Interviewer: How does a small binder grip a helical surface where greasy side chains lie among long, positively charged ones? That is the problem on this CTLH domain-containing protein from Mucoraceae.

The target sequence is: MQSESQWALLDARKSLINAIEQGDIVLAFDLIKKHFPILAAQDLIPNGIPPPNNRLEVAELQDVLFQLKCQRFVEIIRTSSSTIEAIRYAQTHLKPINSRSKEQVKEVTALIAYADPRQSQSSHLLGQDRREQLAERVDRVLLGMSMLK

The starting 69-residue minibinder is: SKNYTPEETFIIMSLLIDEIAQLLAAIFPELKKEAKKLRKKLKKMLNDGKITLDEVRKELRKVFDAYDN

In silico complex, binder last:
């Protein structure tokens, strides 16, 4: 059996969770693309494709990926000296696909309207607990996907 | 932090104004008219030599506030 393969996936899962908790969302997406292609493929699938089973909905997987994109925007705001960089990222990657994603995008883009994003009504997005909640959500999604076998 | 000449500052601010308006129109199509008004107002302020990043942010907040209503 593939005990080394199971170890490699566990190690990749740990690395992904750590990357999210450290705010390294670029690394997180790289790890998803490399080690979790079923999840990565959901970013490419149009809305309305029926879920393959009754444990996890395609809509939830797409929402998790979109939440990761929103977190990348927050991390750009946190670290970049260039407001233009954050805006261009949002134009490319944060196109809403439904009412939920629209509210997510509105929430994170409000951060650009303040010199100190901590003064915005979206300041809770800057907290370490937000990174950790997202990491936990991704971890739950990965667990659900492994149980589909 | 980086020091910019007045000409570089004008170009950077002009680009920022355009990018903000494009962001609003692309992400929130119902704000397309407001994005055009914002761009026009901010460009006028830039040409008058009275724009700062804080003024751009202030005007952007007004657009977001109107969107919530």
């Amino acid at each position: 059996m593939q005990s080394e393969s199971q170890w490699a996936l566990l190690d990749a899962r740990k690395s992904l969770i750590n990357a999210i908790e450290q705010g390294d969302i670029v690394l997180a997406f790289d790890l998803i693309k490399k080690h979790f292609p079923i999840l990565a493929a959901q970013d490419l699938i149009p809305n309305g494709i029926p879920p393959p089973n009754n444990r996890l909905e395609v809509a939830e997987l797409q929402d998790v990926l979109f939440q990761l994109k929103c977190q990348r925007f927050v991390e750009i705001i946190r670290t970049s000296s260039s407001t233009i960089e954050a805006i261009r990222y949002a134009q490319t990657h944060l196109k809403p696909i439904n009412s939920r994603s629209k509210e997510q995008v509105k929430e994170v883009t409000a951060l650009i309207a303040y010199a100190d994003p901590r003064q915005s009504q979206s300041s809770h997005l800057l907290g370490q607990d937000r990174r950790e909640q997202l990491a936990e959500r991704v971890d739950r999604v990965l667990l659900g996907m492994s149980m589909l076998k | 932090s980086k020091n910019y000449t007045p000409e570089e500052t004008f170009i950077i601010m002009s680009l920022l104004i355009d990018e903000i308006a494009q962001l609003l129109a692309a992400i929130f199509p119902e704000l397309k008219k407001e994005a055009k008004k914002l761009r026009k107002k901010l460009k006028k302020m830039l040409n008058d030599g009275k724009i700062t990043l804080d003024e751009v942010r202030k005007e952007l907040r007004k657009v977001f506030d109107a969107y919530d209503n």

Designer: The binder's first helix lies along target Ile84, Ile87, Arg88 and Gln91, while its third covers the target from Lys106 to Ala115. All structures and binding outcomes here are computed estimates, and none has been measured.

Interviewer: Is I27H+R57M a neutral change as far as binding goes?

Designer: No, it's predicted to be detrimental. In the parent sequence, Ile27 on the first helix rests against target Pro96 and Val105, and Arg57 on the third lies along target Ala113, Tyr114 and Ala115. The variant has no reliable placement, so either the more polar histidine or the lost arginine could be responsible.

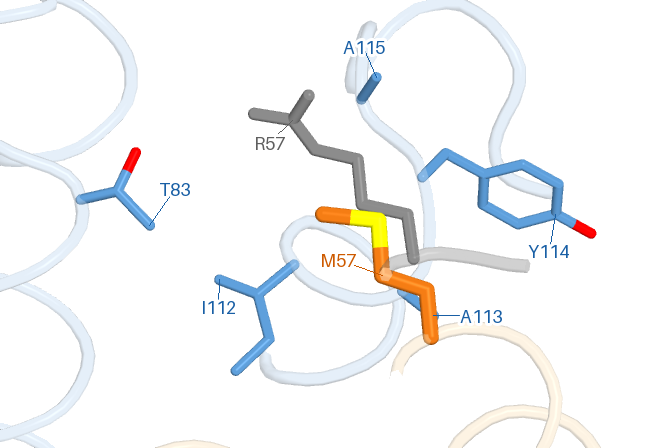
R57M is shown near target Ala113, Tyr114 and Ala115, with the old side chain gray, the new one orange and target residues blue. These views use one predicted model apiece and draw its polar contacts as dashes; the text follows the consensus of the predictions, so the two can differ.

Interviewer: Consider R61Y. Does it raise, lower, or preserve binding to the target?

Designer: It lowers predicted binding sharply. Arg61, on the third helix, hydrogen-bonds to the backbone of target Ala113 and packs against that residue and Tyr114. No convincing complex emerges with tyrosine, whose rigid ring probably cannot reproduce arginine's flexible reach to the backbone.

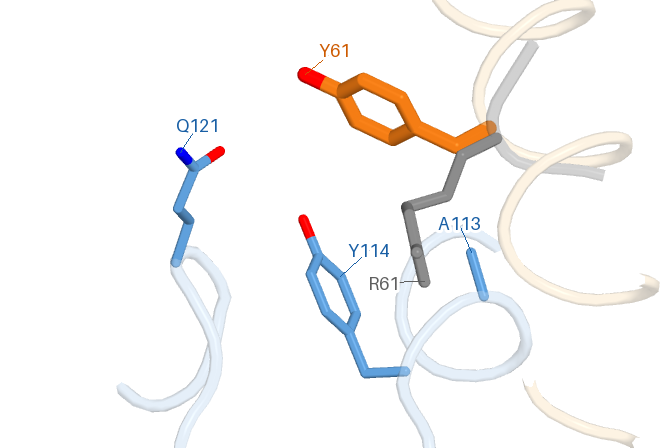
R61Y is shown with target Ala113, Tyr114 and Gln121.

Interviewer: How would binding shift if the binder took on Q22H+R57I?

Designer: It would likely weaken greatly. Binder Gln22 only grazes target Gln91, whereas Arg57 has more contact to lose, and branched isoleucine lacks its length and charge. With the binding arrangement uncertain, though, I can't separate the two mutations.

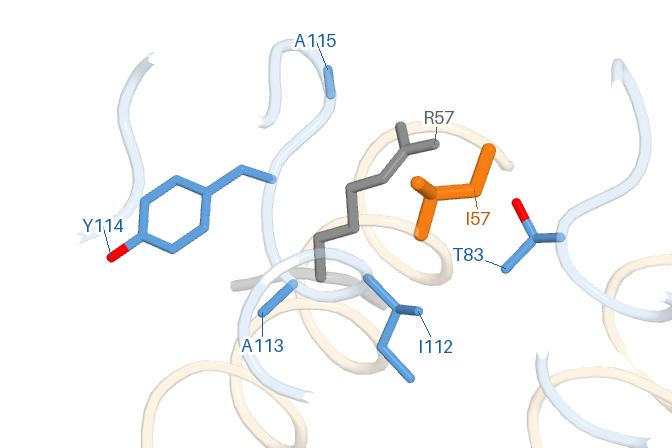
R57I is shown beside target Ala113, Tyr114 and Ala115, with the variant laid onto the parent's pose.

Interviewer: Is L23E+R57K neutral for binding?

Designer: No, it's predicted to be very detrimental, with no dependable docking. Leu23, on the first helix, nestles against target Ile87, Ala90 and Gln91, where burying glutamate's charge would probably be costly. Lysine keeps the positive charge at binder position 57, but this pair can't tell us whether that suffices.

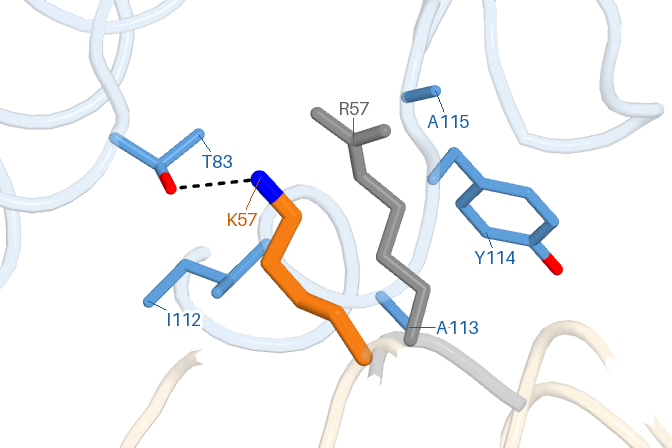
R57K is shown near target Ile112, Ala113, Tyr114 and Ala115.

Interviewer: Consider E19P+Q22R+R57K. Does it raise, lower, or preserve binding?

Designer: It lowers it greatly in the prediction, leaving the complex unresolved. Binder Glu19 forms a salt bridge with target Arg88 and a backbone hydrogen bond to target Gln91. Proline removes the charge and may kink the first helix, although the two accompanying mutations could also contribute.

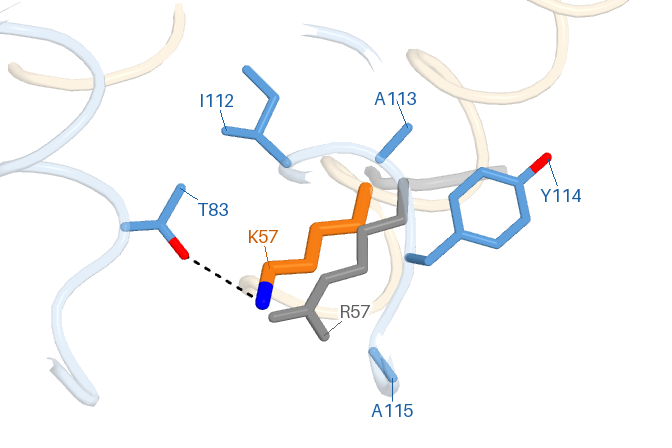
R57K is shown against target Ala113, Tyr114 and Ala115.

Interviewer: How would binding shift with L16A+E19D+F28P?

Designer: It would probably weaken a great deal. Binder Leu16 covers target Thr83 and Ile84, and Phe28, in the loop after the first helix, leans on target Lys102 and Lys106. Both lose bulk, while aspartate shortens the reach toward target Arg88. Any of these might explain why no trustworthy pose appears.

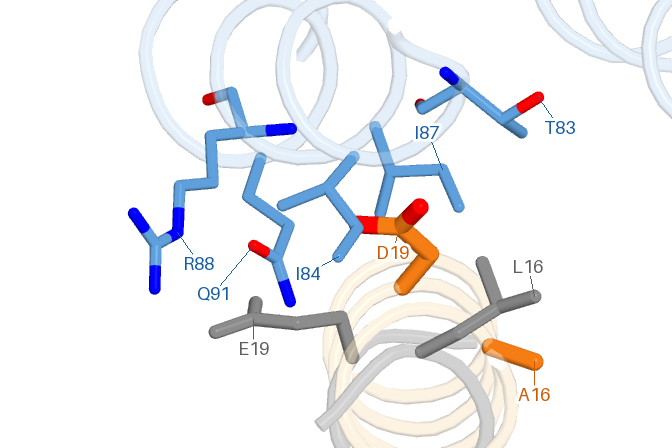
L16A and E19D are shown near target Thr83, Ile84 and Arg88, with the variant laid onto the parent's pose.

Interviewer: Is L16D+L23M+R61Q a neutral change?

Designer: No, it's computed to be highly detrimental. Aspartate puts charge where the binder meets target Ile84, and glutamine may fall short of the target Ala113 backbone. Methionine keeps binder position 23 hydrophobic, but without a credible complex its own effect is hidden.

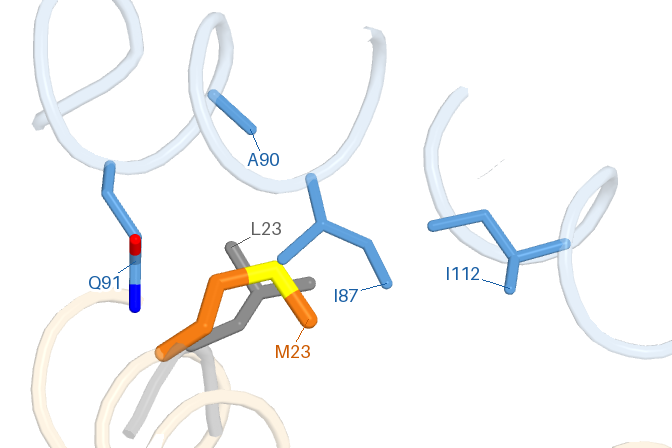
L23M is shown among target Ile87, Ala90, Gln91 and Ile112.

Interviewer: Consider R57V. Does it raise, lower, or preserve binding?

Designer: It lowers predicted binding steeply, and the binder finds no clear placement. This isolates binder position 57. Short, branched valine probably cannot stretch along target Ala113, Tyr114 and Ala115 as arginine does, and it is also less comfortable in a helix.

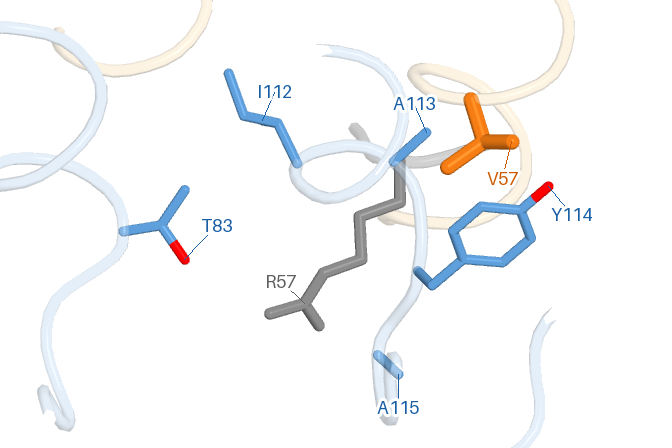
R57V is shown beside target Ala113, Tyr114 and Ala115.

Interviewer: How would binding shift if the binder took on L23H+F64Q?

Designer: It would probably stay about the same, although the pose moves. His23 leaves leucine's patch to hydrogen-bond with target Thr109. On the third helix, Gln64 trades phenylalanine's packing on target Thr109, Ala110 and Ala113 for hydrogen bonds to Thr109 and its backbone. Binder Tyr4, Ile11 and Ile12 gain contacts around target Thr83 and Ile84, but the Glu19 salt bridge goes. Gains seem to offset losses, and the parent sequence stays.

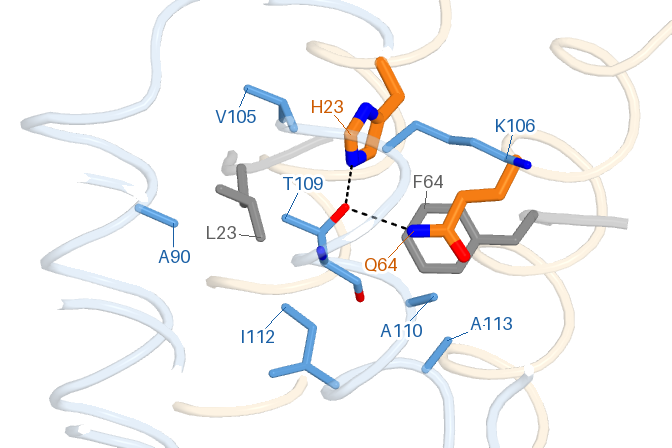
L23H and F64Q are shown around target Ala90, Thr109, Ala110 and Ala113.

Interviewer: Is L16M+D54R+R61L neutral as far as binding goes?

Designer: No, it's expected to be strongly detrimental. Methionine is a mild substitute beside target Ile84, and binder Asp54 only brushes target Ala115. Leucine's side chain cannot make Arg61's hydrogen bond, which makes it my suspect, but no reliable structure settles that.

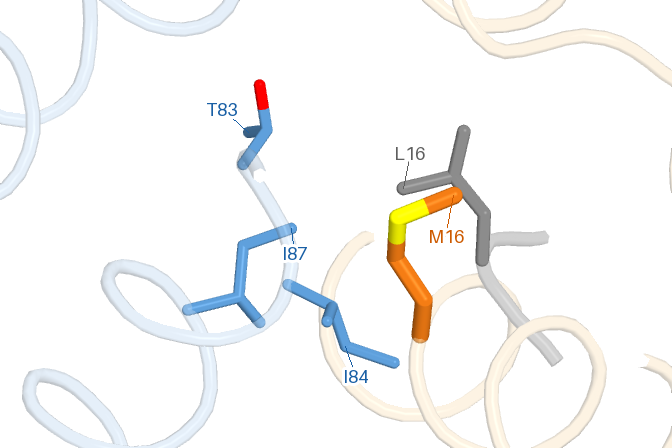
L16M is shown near target Thr83, Ile84 and Ile87.

Interviewer: Consider L16F+L23D+D54Q. Does it raise, lower, or preserve binding?

Designer: It lowers modelled binding markedly, and the docking becomes uncertain. Aspartate brings charge to the hydrophobic patch at target Ile87 and Ala90, while phenylalanine may crowd target Ile84. The peripheral change at binder position 54 can't be judged separately.

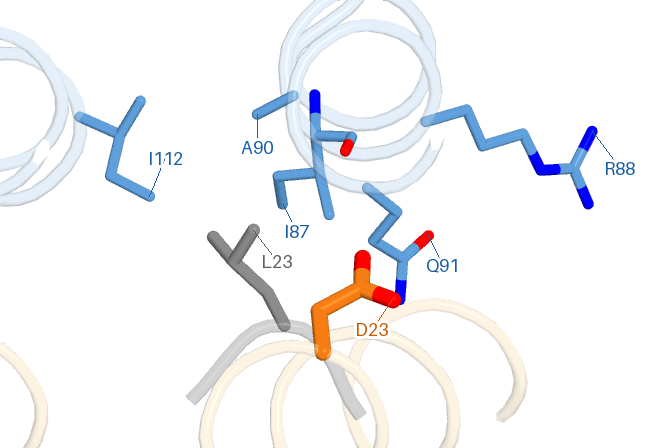
L23D is shown near target Ile87, Ala90 and Gln91, with the variant laid onto the parent's pose.

Interviewer: How would binding shift with F64Y+Y67M?

Designer: It would probably strengthen greatly. Tyr64 keeps a ring against target Thr109 and Ala110, exchanges contact with target Ala113 for Lys106, and adds a hydrogen bond to Thr109. Met67 only skims target Lys106, where tyrosine had packed, and binder Ile20 loses contact with target Ile87. Combining packing with a hydrogen bond plausibly explains the gain, though neither mutation is isolated. This becomes the parent sequence.

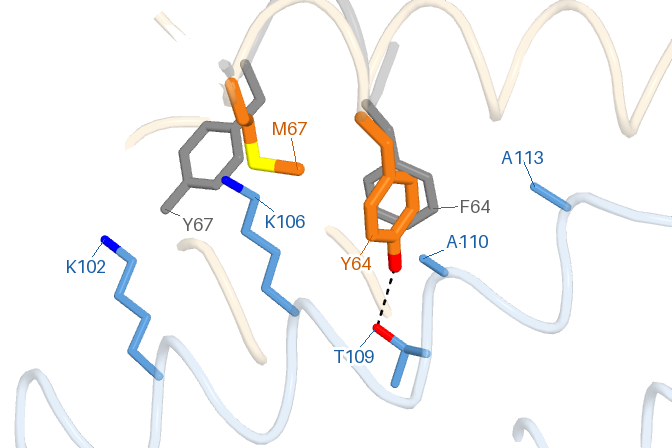
F64Y and Y67M are shown with target Lys106, Thr109, Ala110 and Ala113.

Interviewer: Is I27L a neutral change?

Designer: No, it's predicted to be beneficial. In the current parent, Ile27 touches target Pro96, Val105 and Thr109. Leucine keeps Val105 and exchanges the others for target Ala90 and Lys95, while binder Phe28 also reaches Val105 and Leu16 packs on target Thr83. Branching farther from the backbone seems to fit this hollow better, and the mutation joins the parent sequence.

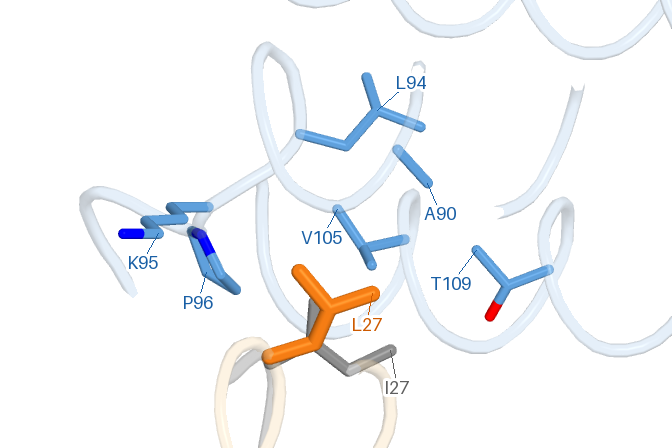
I27L is shown among target Ala90, Lys95, Pro96, Val105 and Thr109.

Interviewer: Consider L15E. Does it raise, lower, or preserve binding?

Designer: It roughly preserves it in the prediction. On the first helix, Glu15 still packs against target Ile84 and adds a salt bridge to target Arg88, while binder Glu19 loses contact with target Ile87. Arg88 already has Glu19 as a partner, so a second may add little. The parent keeps leucine.

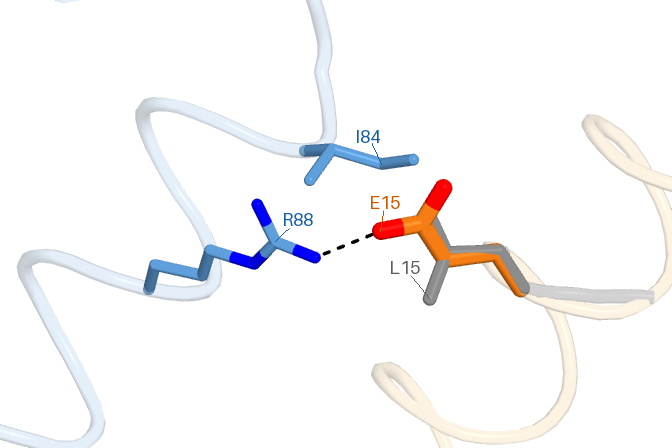
L15E is shown beside target Ile84 and Arg88.

Interviewer: How would binding shift if the binder took on L27W?

Designer: It would likely weaken drastically. Tryptophan abandons leucine's contacts with target Ala90, Lys95 and Val105 and lies against target Lys102, Glu103 and Lys106, presumably because it is too large for the hollow. The binder shifts, gaining contacts near its N-terminus, but Glu19 no longer packs on target Ile87 or Arg88.

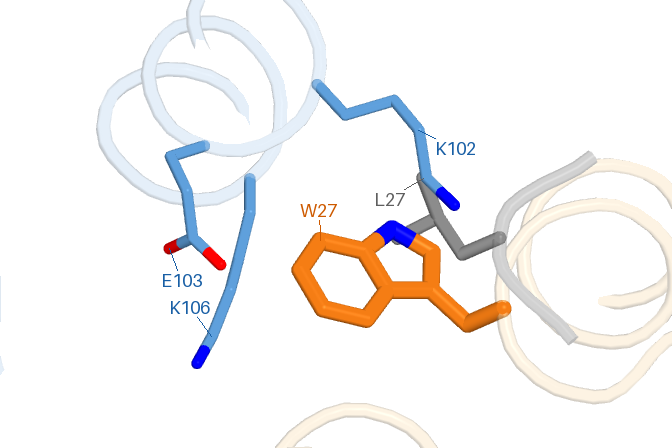
L27W is shown with target Lys102, Glu103 and Lys106, with the old binder laid onto the new pose.

Interviewer: Is L23D+F28Y neutral for binding?

Designer: No, it's predicted to be severely detrimental. Asp23 leaves target Ile87, Ala90 and Gln91 and only grazes Val105 and Thr109. Tyr28 holds no lasting contact, whereas phenylalanine lay against target Lys102, Val105 and Lys106. The pose slides here too. Charge at binder position 23 is a plausible cause, but the added hydroxyl may share the blame.

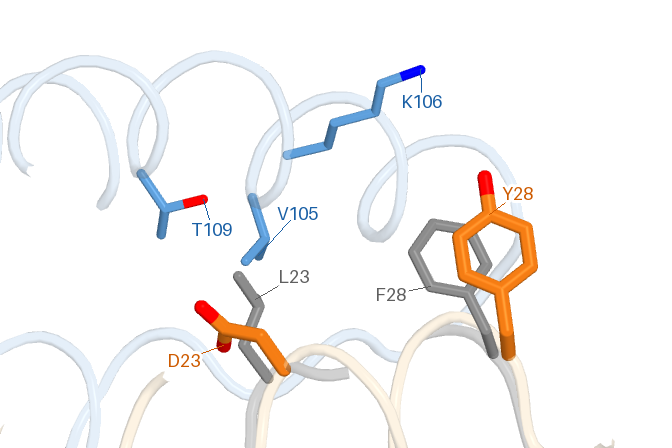
L23D and F28Y are shown near target Val105, Lys106 and Thr109, with the old binder laid onto the new pose.

Interviewer: Consider K2P+L23M+A26I. Does it raise, lower, or preserve binding?

Designer: It raises predicted binding. Met23 keeps leucine's three partners and also reaches target Ile112. Ile26 packs on target Gln91, where alanine merely brushed target Lys95. Binder Gln22 also settles on Gln91, and Leu27 exchanges target Lys95 for Leu94 and Pro96, though Leu16 and Glu19 each shed a packing contact. Binder position 2 has no steady target contact either way. Fuller packing probably helps, but no mutation earns sole credit, and all three are carried forward.

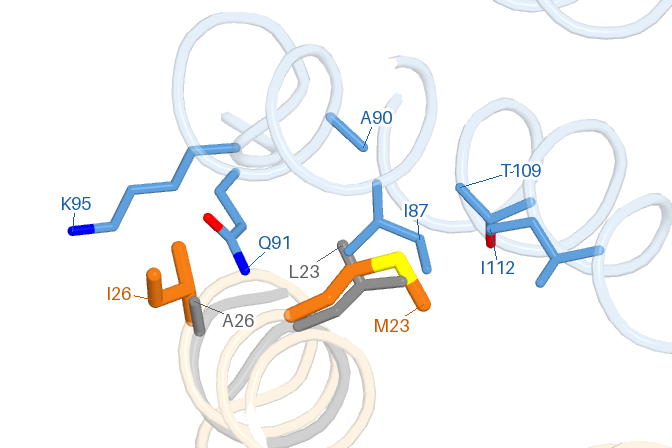
L23M and A26I are shown among target Ile87, Ala90, Gln91, Lys95 and Ile112.

Interviewer: Which design comes out best overall?

Designer: That one, carrying K2P+L23M+A26I+I27L+F64Y+Y67M. Its interface is confidently modelled, and its predicted binding is far better than the starting design's.

Its sequence is: SPNYTPEETFIIMSLLIDEIAQMLAILFPELKKEAKKLRKKLKKMLNDGKITLDEVRKELRKVYDAMDN

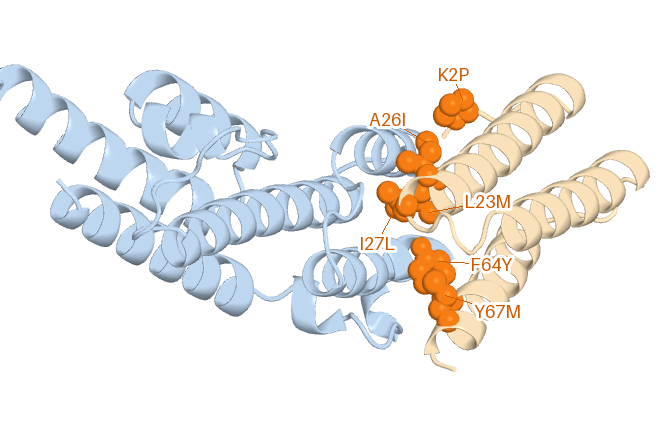
The whole final complex shows the target in pale blue and the binder in pale orange, with side chains that differ from the start as orange spheres.

Interviewer: So what does this target want from a binder?

Designer: The predictions favor well-fitted hydrophobic side chains along the binder's first helix: Leu16 on target Ile84, Met23 between target Ile87 and Ile112, Ile26 on target Gln91, and Leu27 against target Ala90, Leu94, Pro96 and Val105, followed by Phe28 on the neighbouring target lysines. On the third helix, they favor Tyr64, which both packs and hydrogen-bonds at target Thr109, and long arginines at 57 and 61 beside target Ala113 and Tyr114. Binder Glu19, Glu30 and Asp68 pair with target Arg88, Lys102 and Lys106 respectively, though an extra acid at 15 brings no clear gain.

The clearest things to avoid are valine at binder position 57, tyrosine at 61 and tryptophan at 27. The predictions also disfavor other replacements of those arginines and acids at 23, although that evidence comes only from combined mutations.